Designing a minibinder for an Arabidopsis Copia-like protein

The target is a retrotransposon Copia-like N-terminal domain-containing protein from Arabidopsis thaliana, or possibly one domain of it. Its site is a stretch of helices and flanking loops where hydrophobic side chains lie among lysines.

Target sequence: MDAIMNPEKIYGVSNIKSHIPVILDIEKSNYDAWRELFLTHCLSFDVLGHIDGTLQPANTVDVNWQKRDGIVKLWLYGTLTPKQFQGSFVFGSTSREIWLRIENQFRNNKDARALRLDNELRTKEIGDMKIADYCREMKKLPDSLSNVDAPVQDRTLMMYVLNGLNAKFDNIINVIKHRQPLPRFDDATTMLQDEEDHLNGSS

The starting binder has three helices and 70 residues: SNLPKKEKEKFEEKMKVFVSIEDDEEKQEKFDELIDELADFLEKHLDDDNEEVDKEFDEIMEKFFELKNS

Predicted complex (target, then binder):
Amino acid sequence: MDAIMNPEKIYGVSNIKSHIPVILDIEKSNYDAWRELFLTHCLSFDVLGHIDGTLQPANTVDVNWQKRDGIVKLWLYGTLTPKQFQGSFVFGSTSREIWLRIENQFRNNKDARALRLDNELRTKEIGDMKIADYCREMKKLPDSLSNVDAPVQDRTLMMYVLNGLNAKFDNIINVIKHRQPLPRFDDATTMLQDEEDHLNGSS
Amino acid sequence: SNLPKKEKEKFEEKMKVFVSIEDDEEKQEKFDELIDELADFLEKHLDDDNEEVDKEFDEIMEKFFELKNS
Repeated sequence: MDAIMNPEKIYGVSNIKSHIPVILDIEKSNYDAWRELFLTHCLSFDVLGHIDGTLQPANTVDVNWQKRDGIVKLWLYGTLTPKQFQGSFVFGSTSREIWLRIENQFRNNKDARALRLDNELRTKEIGDMKIADYCREMKKLPDSLSNVDAPVQDRTLMMYVLNGLNAKFDNIINVIKHRQPLPRFDDATTMLQDEEDHLNGSS
Repeated sequence: SNLPKKEKEKFEEKMKVFVSIEDDEEKQEKFDELIDELADFLEKHLDDDNEEVDKEFDEIMEKFFELKNS
């Protein structure tokens, strides 16, 4: 079939959400899913080159390229929240420029989340919590850090747990820190719970 | 097609309504409506060599930029 008889593939995408059923939302951690779906959509409509930069306008007045790029931009905007649109929109930009802004924003957000979670892990203290509750809350932090590509080793988690304990645990902390081999987090948690029971029940 | 100025005015009125919405869910619905209508407008004129329509589309997009900055 000749190219003249092949209508523009980009036609008929009137409701981008039926094709990309994800709204990009920083609070829902769905960037990777959104990225995959959007790139797949662009590939299937033969406009991926607008996003990856391999399809350039012939000149600054290439109206056909500009119109197609405008459609891709509207697809991008149609998969955003109003807040994400407001943070991503740049007048006169190409779809690739908007794409890169979104990518950088979510990459920077991942890094910022990793820093906040790491700081919480380093500084969290037991306070008035029971050992079981404290350790449960501490263990949630490595799980969250893995989600932002900043995994924490078991031994590192254990050491942060010990650093957040109050002075009544100093004896068991010394036992744990000098044990060879160092206990794993789960074993250390058991040792801490046993010491807590001893301190509460034998006094 | 004979009243592109009227369609531009209609988009501008919808954008004003959108800006005034405070409820997040309602604001998302109106945003989706606006984007879909702009996409439909551009698709209808994709093969059209009408520079007046192209200029009008650019003016509408510029208005979106003003909403971002206000």

All structures and binding effects here are computed, not measured.

At the start, binder helix 2 lies along target G70, I71, L74 and G78, while helix 3 reaches target F85, F89 and F91. Each mutant is built on the running best, initially this design, and its edits carry forward only if it replaces that design.

With E62D in place, predicted binding falls. The helix 3 glutamate rests against target F91, and aspartate keeps the charge with one methylene less. Reach may matter, but the mutant cannot be placed reliably enough to tell.

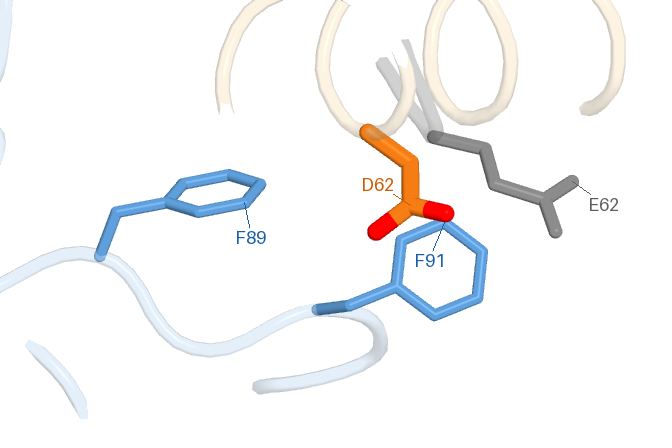
E62D overlaid on the earlier pose near target F89 and F91, with the old side chain gray, the new one orange and target residues blue. In every panel, a dashed line is a polar contact in that particular model; some don't hold up in repeat predictions, and the text doesn't count them.

With Q28E, L46I and F64A, the modelled affinity drops. Binder Q28 touches target I23 and hydrogen-bonds to the backbone of target L80, binder L46 meets target E8, Y11 and K67, and binder F64 meets target F85. The new pose is uncertain, and the added charge, altered branching or missing ring could each be responsible.

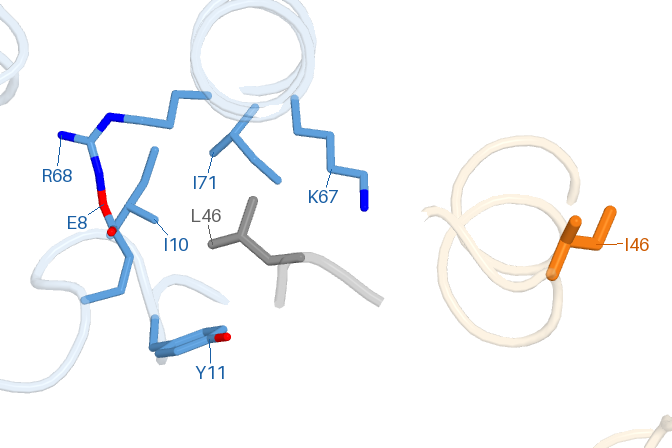
L46I overlaid on the earlier pose near target E8, Y11, K67 and I71.

With F18V, the binder is expected to rank below the running best. This helix 1 ring lies against target P82, a favorable kind of pairing. Valine is probably too short to replace it, though no dependable pose confirms that.

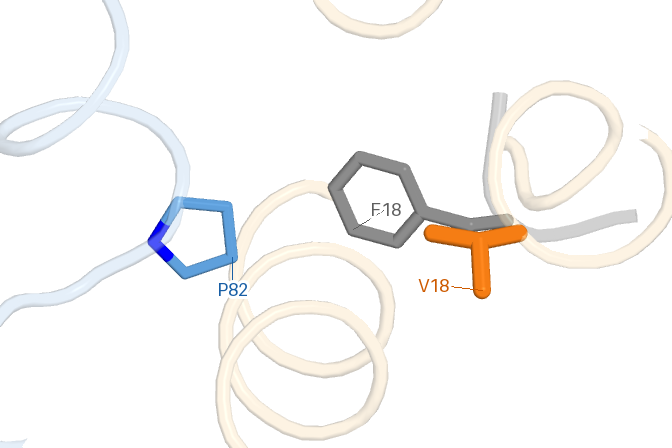
F18V overlaid on the earlier pose beside target P82.

The computed call for E43F, F65Y and K68Y is a gain. On helix 2, a glutamate that only grazed the target becomes a ring seated against target Y11, V13, S14 and I71, plausibly a better match for this largely nonpolar patch. On helix 3, Y65 engages target Q86 and F89 where phenylalanine had no lasting contact, and Y68 keeps target Q86 while adding P82. The credit cannot be divided, and all three edits carry forward.

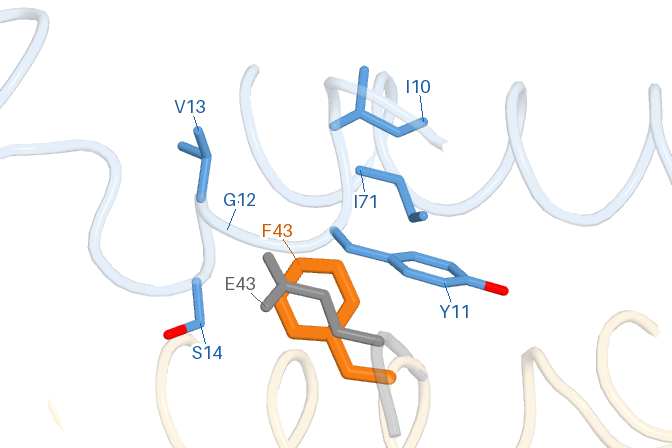
E43F among target Y11, V13, S14 and I71.

With F43Y, N50M and D54N in place, predicted binding stays about level. Binder Y43 and N54 hydrogen-bond to the backbones of target V13 and Q66, respectively, and the loop methionine settles against target V63 and K67, which asparagine only brushed. Lost contacts with target S14 may offset these additions. The running best stands.

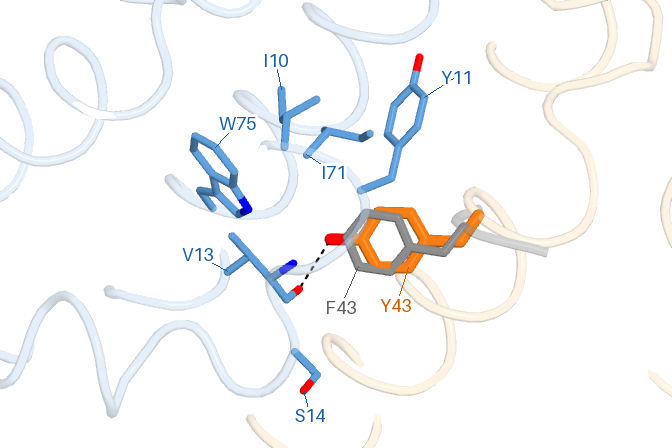
F43Y near target Y11, V13, S14 and I71.

With L42I, N50E and Y65N, the computed affinity falls. Leucine at binder position 42 covers target G70, I71 and L74, whereas the beta-branched isoleucine holds none of them steadily. Binder N65 keeps target F89 but loses Q86, and position 50 stays peripheral. Thinner packing on both helices is a likely cause.

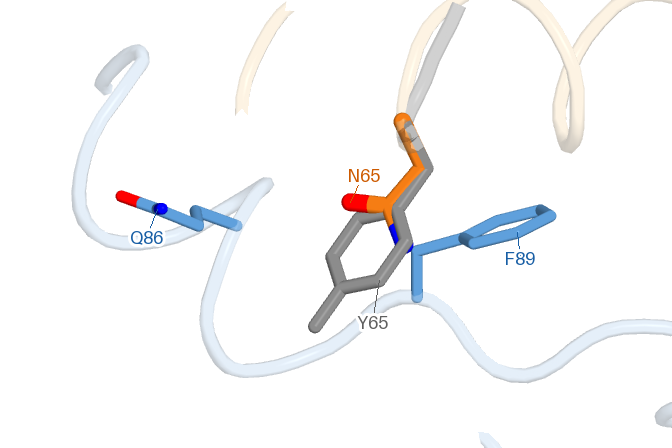
Y65N beside target Q86 and F89.

With K27R, D32L and F64L, the binder is predicted to rank far below the running best. Binder K27 hardly reaches target P82, but D32 forms a salt bridge with target K17 that leucine cannot make, and F64L removes the ring beside target F85. Either loss could hurt, but the new contacts are unresolved.

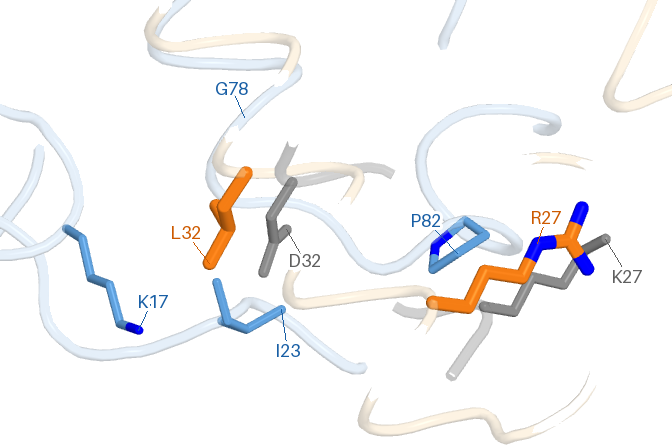
D32L and K27R with target K17, I23, G78 and P82.

The modelled result for D48I, D58L and F64M is a large loss. Binder D48, in a loop, bonds to target K67 through its backbone, while binder D58 pairs with target K73 and leans on target F91. No trustworthy pose emerges, but once again a salt bridge and the ring at position 64 are removed together.

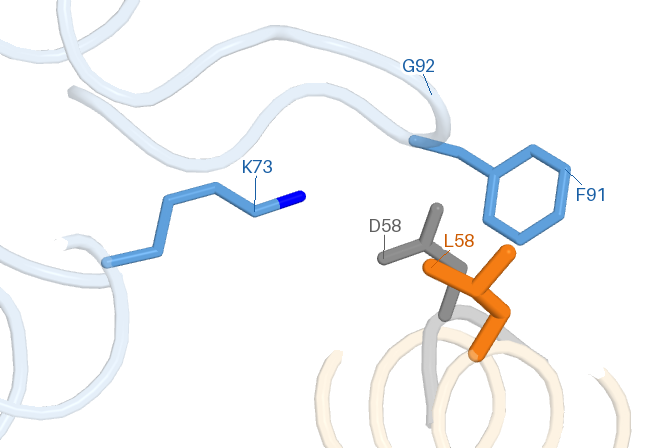
D58L near target K73, F91 and G92.

With F43M alone in place, predicted binding rises sharply. Methionine retains the ring's contacts with target V13, S14 and I71, and in this model trades target Y11 for G12. Its flexible chain may let helix 2 seat better: binder F31 and I35 gain contacts with target Y77 and L74, respectively, although other contacts lapse. This mutant becomes the running best.

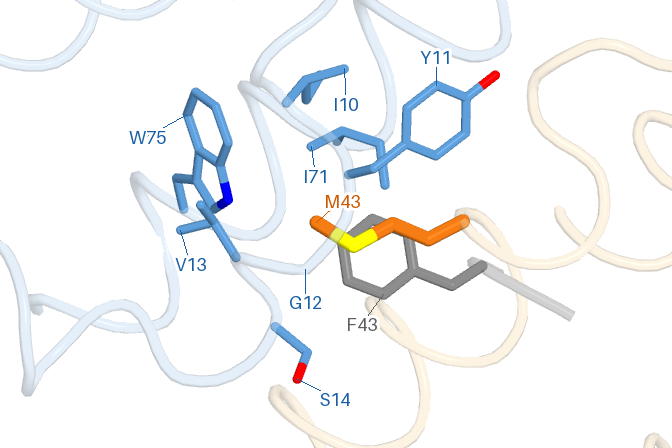
F43M among target Y11, G12, V13, S14 and I71.

With F18M, Q28N and D47Q, the expected affinity falls steeply. The edits remove the ring against target P82, shorten the amide that reaches the backbone of target L80, and neutralize a loop charge paired with target R68. Without a reliable pose, all three remain suspects.

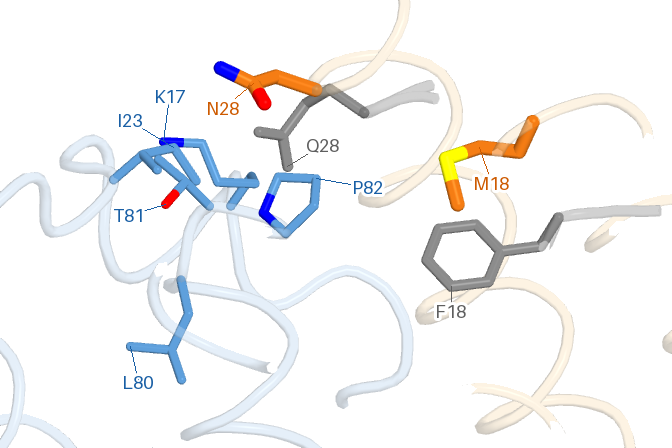
Q28N and F18M near target I23, L80, T81 and P82.

With L42F, D54E and E62D, the binder is predicted to rank above the running best. Binder position 42, which touched target G70 and I71, now also spans K67 and L74. The longer acid at 54 moves from target K67 to Q66 and forms a salt bridge with target K73. Binder D62 touches target F89 as well as F91, though it lost ground on its own earlier and may simply be tolerated here. Fuller packing and charge pairing plausibly explain the gain, and all three edits are kept.

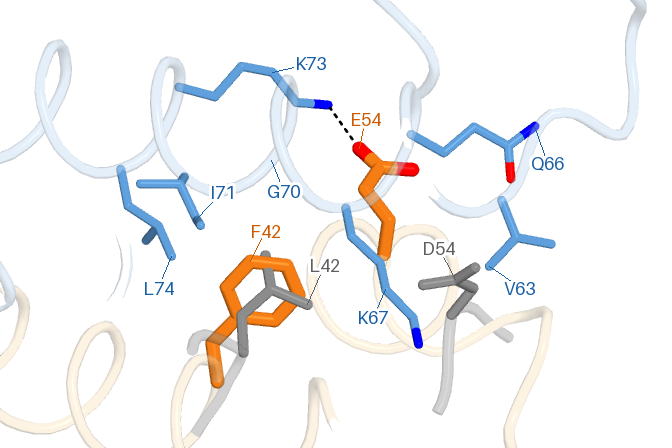
L42F and D54E with target Q66, K67, G70, I71, K73 and L74.

The computed call for K14R, M43F and E51D is essentially no change. Binder position 14 makes no lasting contact either way, 51 stays on target V63, and phenylalanine at 43 meets the same residues that methionine now does. The contacts do not explain why methionine's earlier advantage fails to show here. The running best is retained.

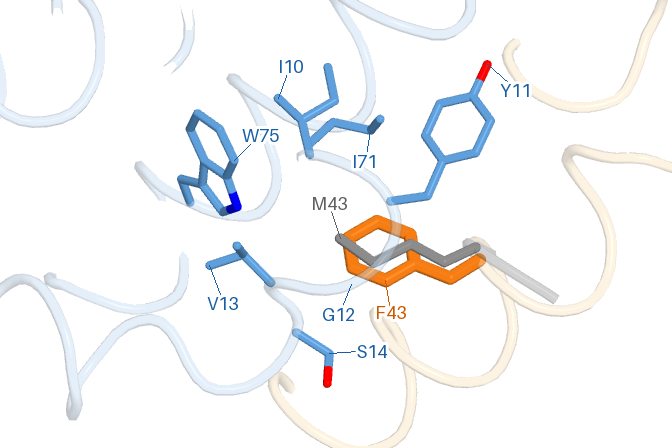
M43F among target Y11, V13, S14 and I71.

With D62V in place, modelled binding weakens. Valine keeps target F91 but loses F89, and the bridge from binder E54 to target K73 disappears. A beta-branched residue may shift helix 3, so aromatic neighbors do not guarantee that a greasier side chain helps.

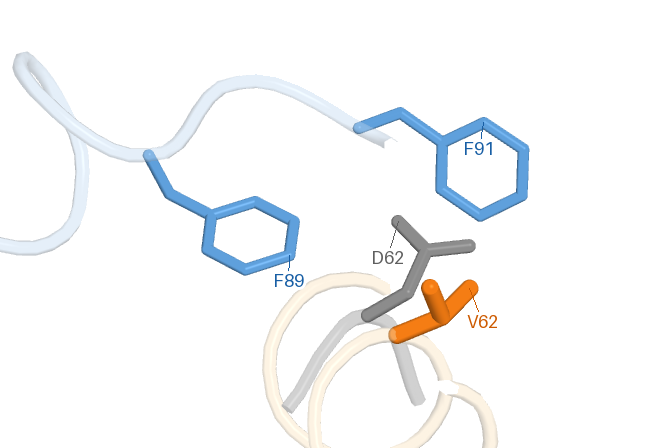
D62V beside target F89 and F91.

With I35H, Y65H and Y68V, the predicted affinity drops a long way. Binder H35 stays against target Y77 and G78, and both histidines add hydrogen bonds to the target backbone, while binder V68 loses target P82. Burying a polar ring in place of isoleucine may cost more than those bonds repay, though that edit is not isolated.

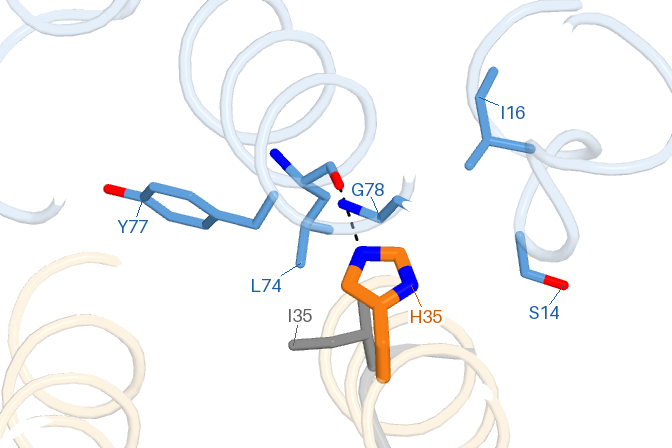
I35H near target L74, Y77 and G78.

With E59T, F64L and Y65F, the binder is expected to rank far below the running best. These helix 3 edits shorten the side chain against target F91, remove the ring against target F85, and strip the hydroxyl from the ring against target Q86 and F89. That face may fit less well, but the mutant's placement is too uncertain to say how.

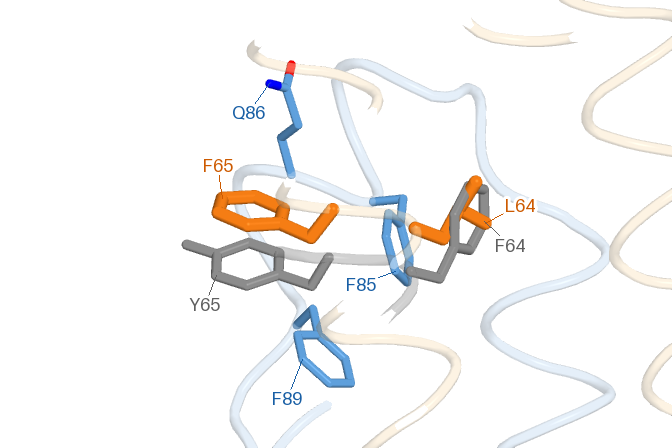
Y65F and F64L with target F85, Q86 and F89.

The best design overall is the one completed by L42F, D54E and E62D, which also differs from the start by E43M, F65Y and K68Y. It is predicted to bind far better than the starting design, with a confidently modelled interface.

Final sequence: SNLPKKEKEKFEEKMKVFVSIEDDEEKQEKFDELIDELADFFMKHLDDDNEEVEKEFDEIMDKFYELYNS

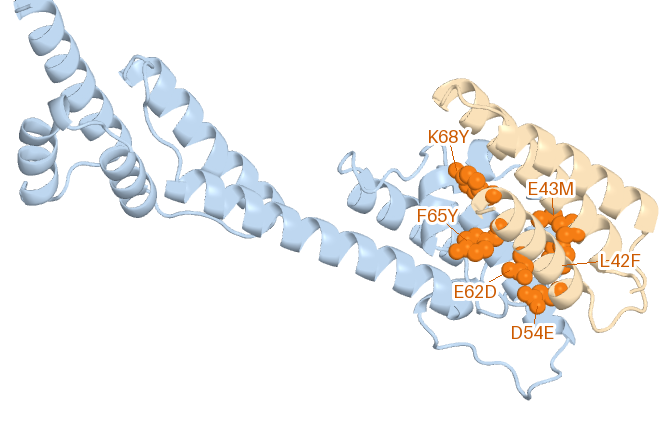
The whole final complex, with the target pale blue, the binder pale orange and side chains that differ from the start as orange spheres.

The predictions favor a hydrophobic face on binder helix 2: I35 against target Y77 and G78, F42 across target G70 to L74, and L46 beside target Y11 and K67. Position 43 suits a sizeable nonpolar residue against target V13 and I71, with methionine far ahead of phenylalanine in one setting and no clear difference in another. On helix 3 they favor aromatics at 64, 65 and 68, facing target P82, F85, Q86 and F89. Binder F18 covers target P82, and binder Q28 reaches the backbone of target L80. Acids complete the interface, with binder D32 paired to target K17, and binder E54 and D58 to target K73.

The clearest things to avoid are valine at binder positions 18 and 62, each tested alone. Grouped edits also argue, less directly, against replacing F64, putting a polar ring at 35, or trading the salt-bridging acids for leucine. Extra hydrogen bonds bring no predicted gain in these mutants when packing is lost along the way.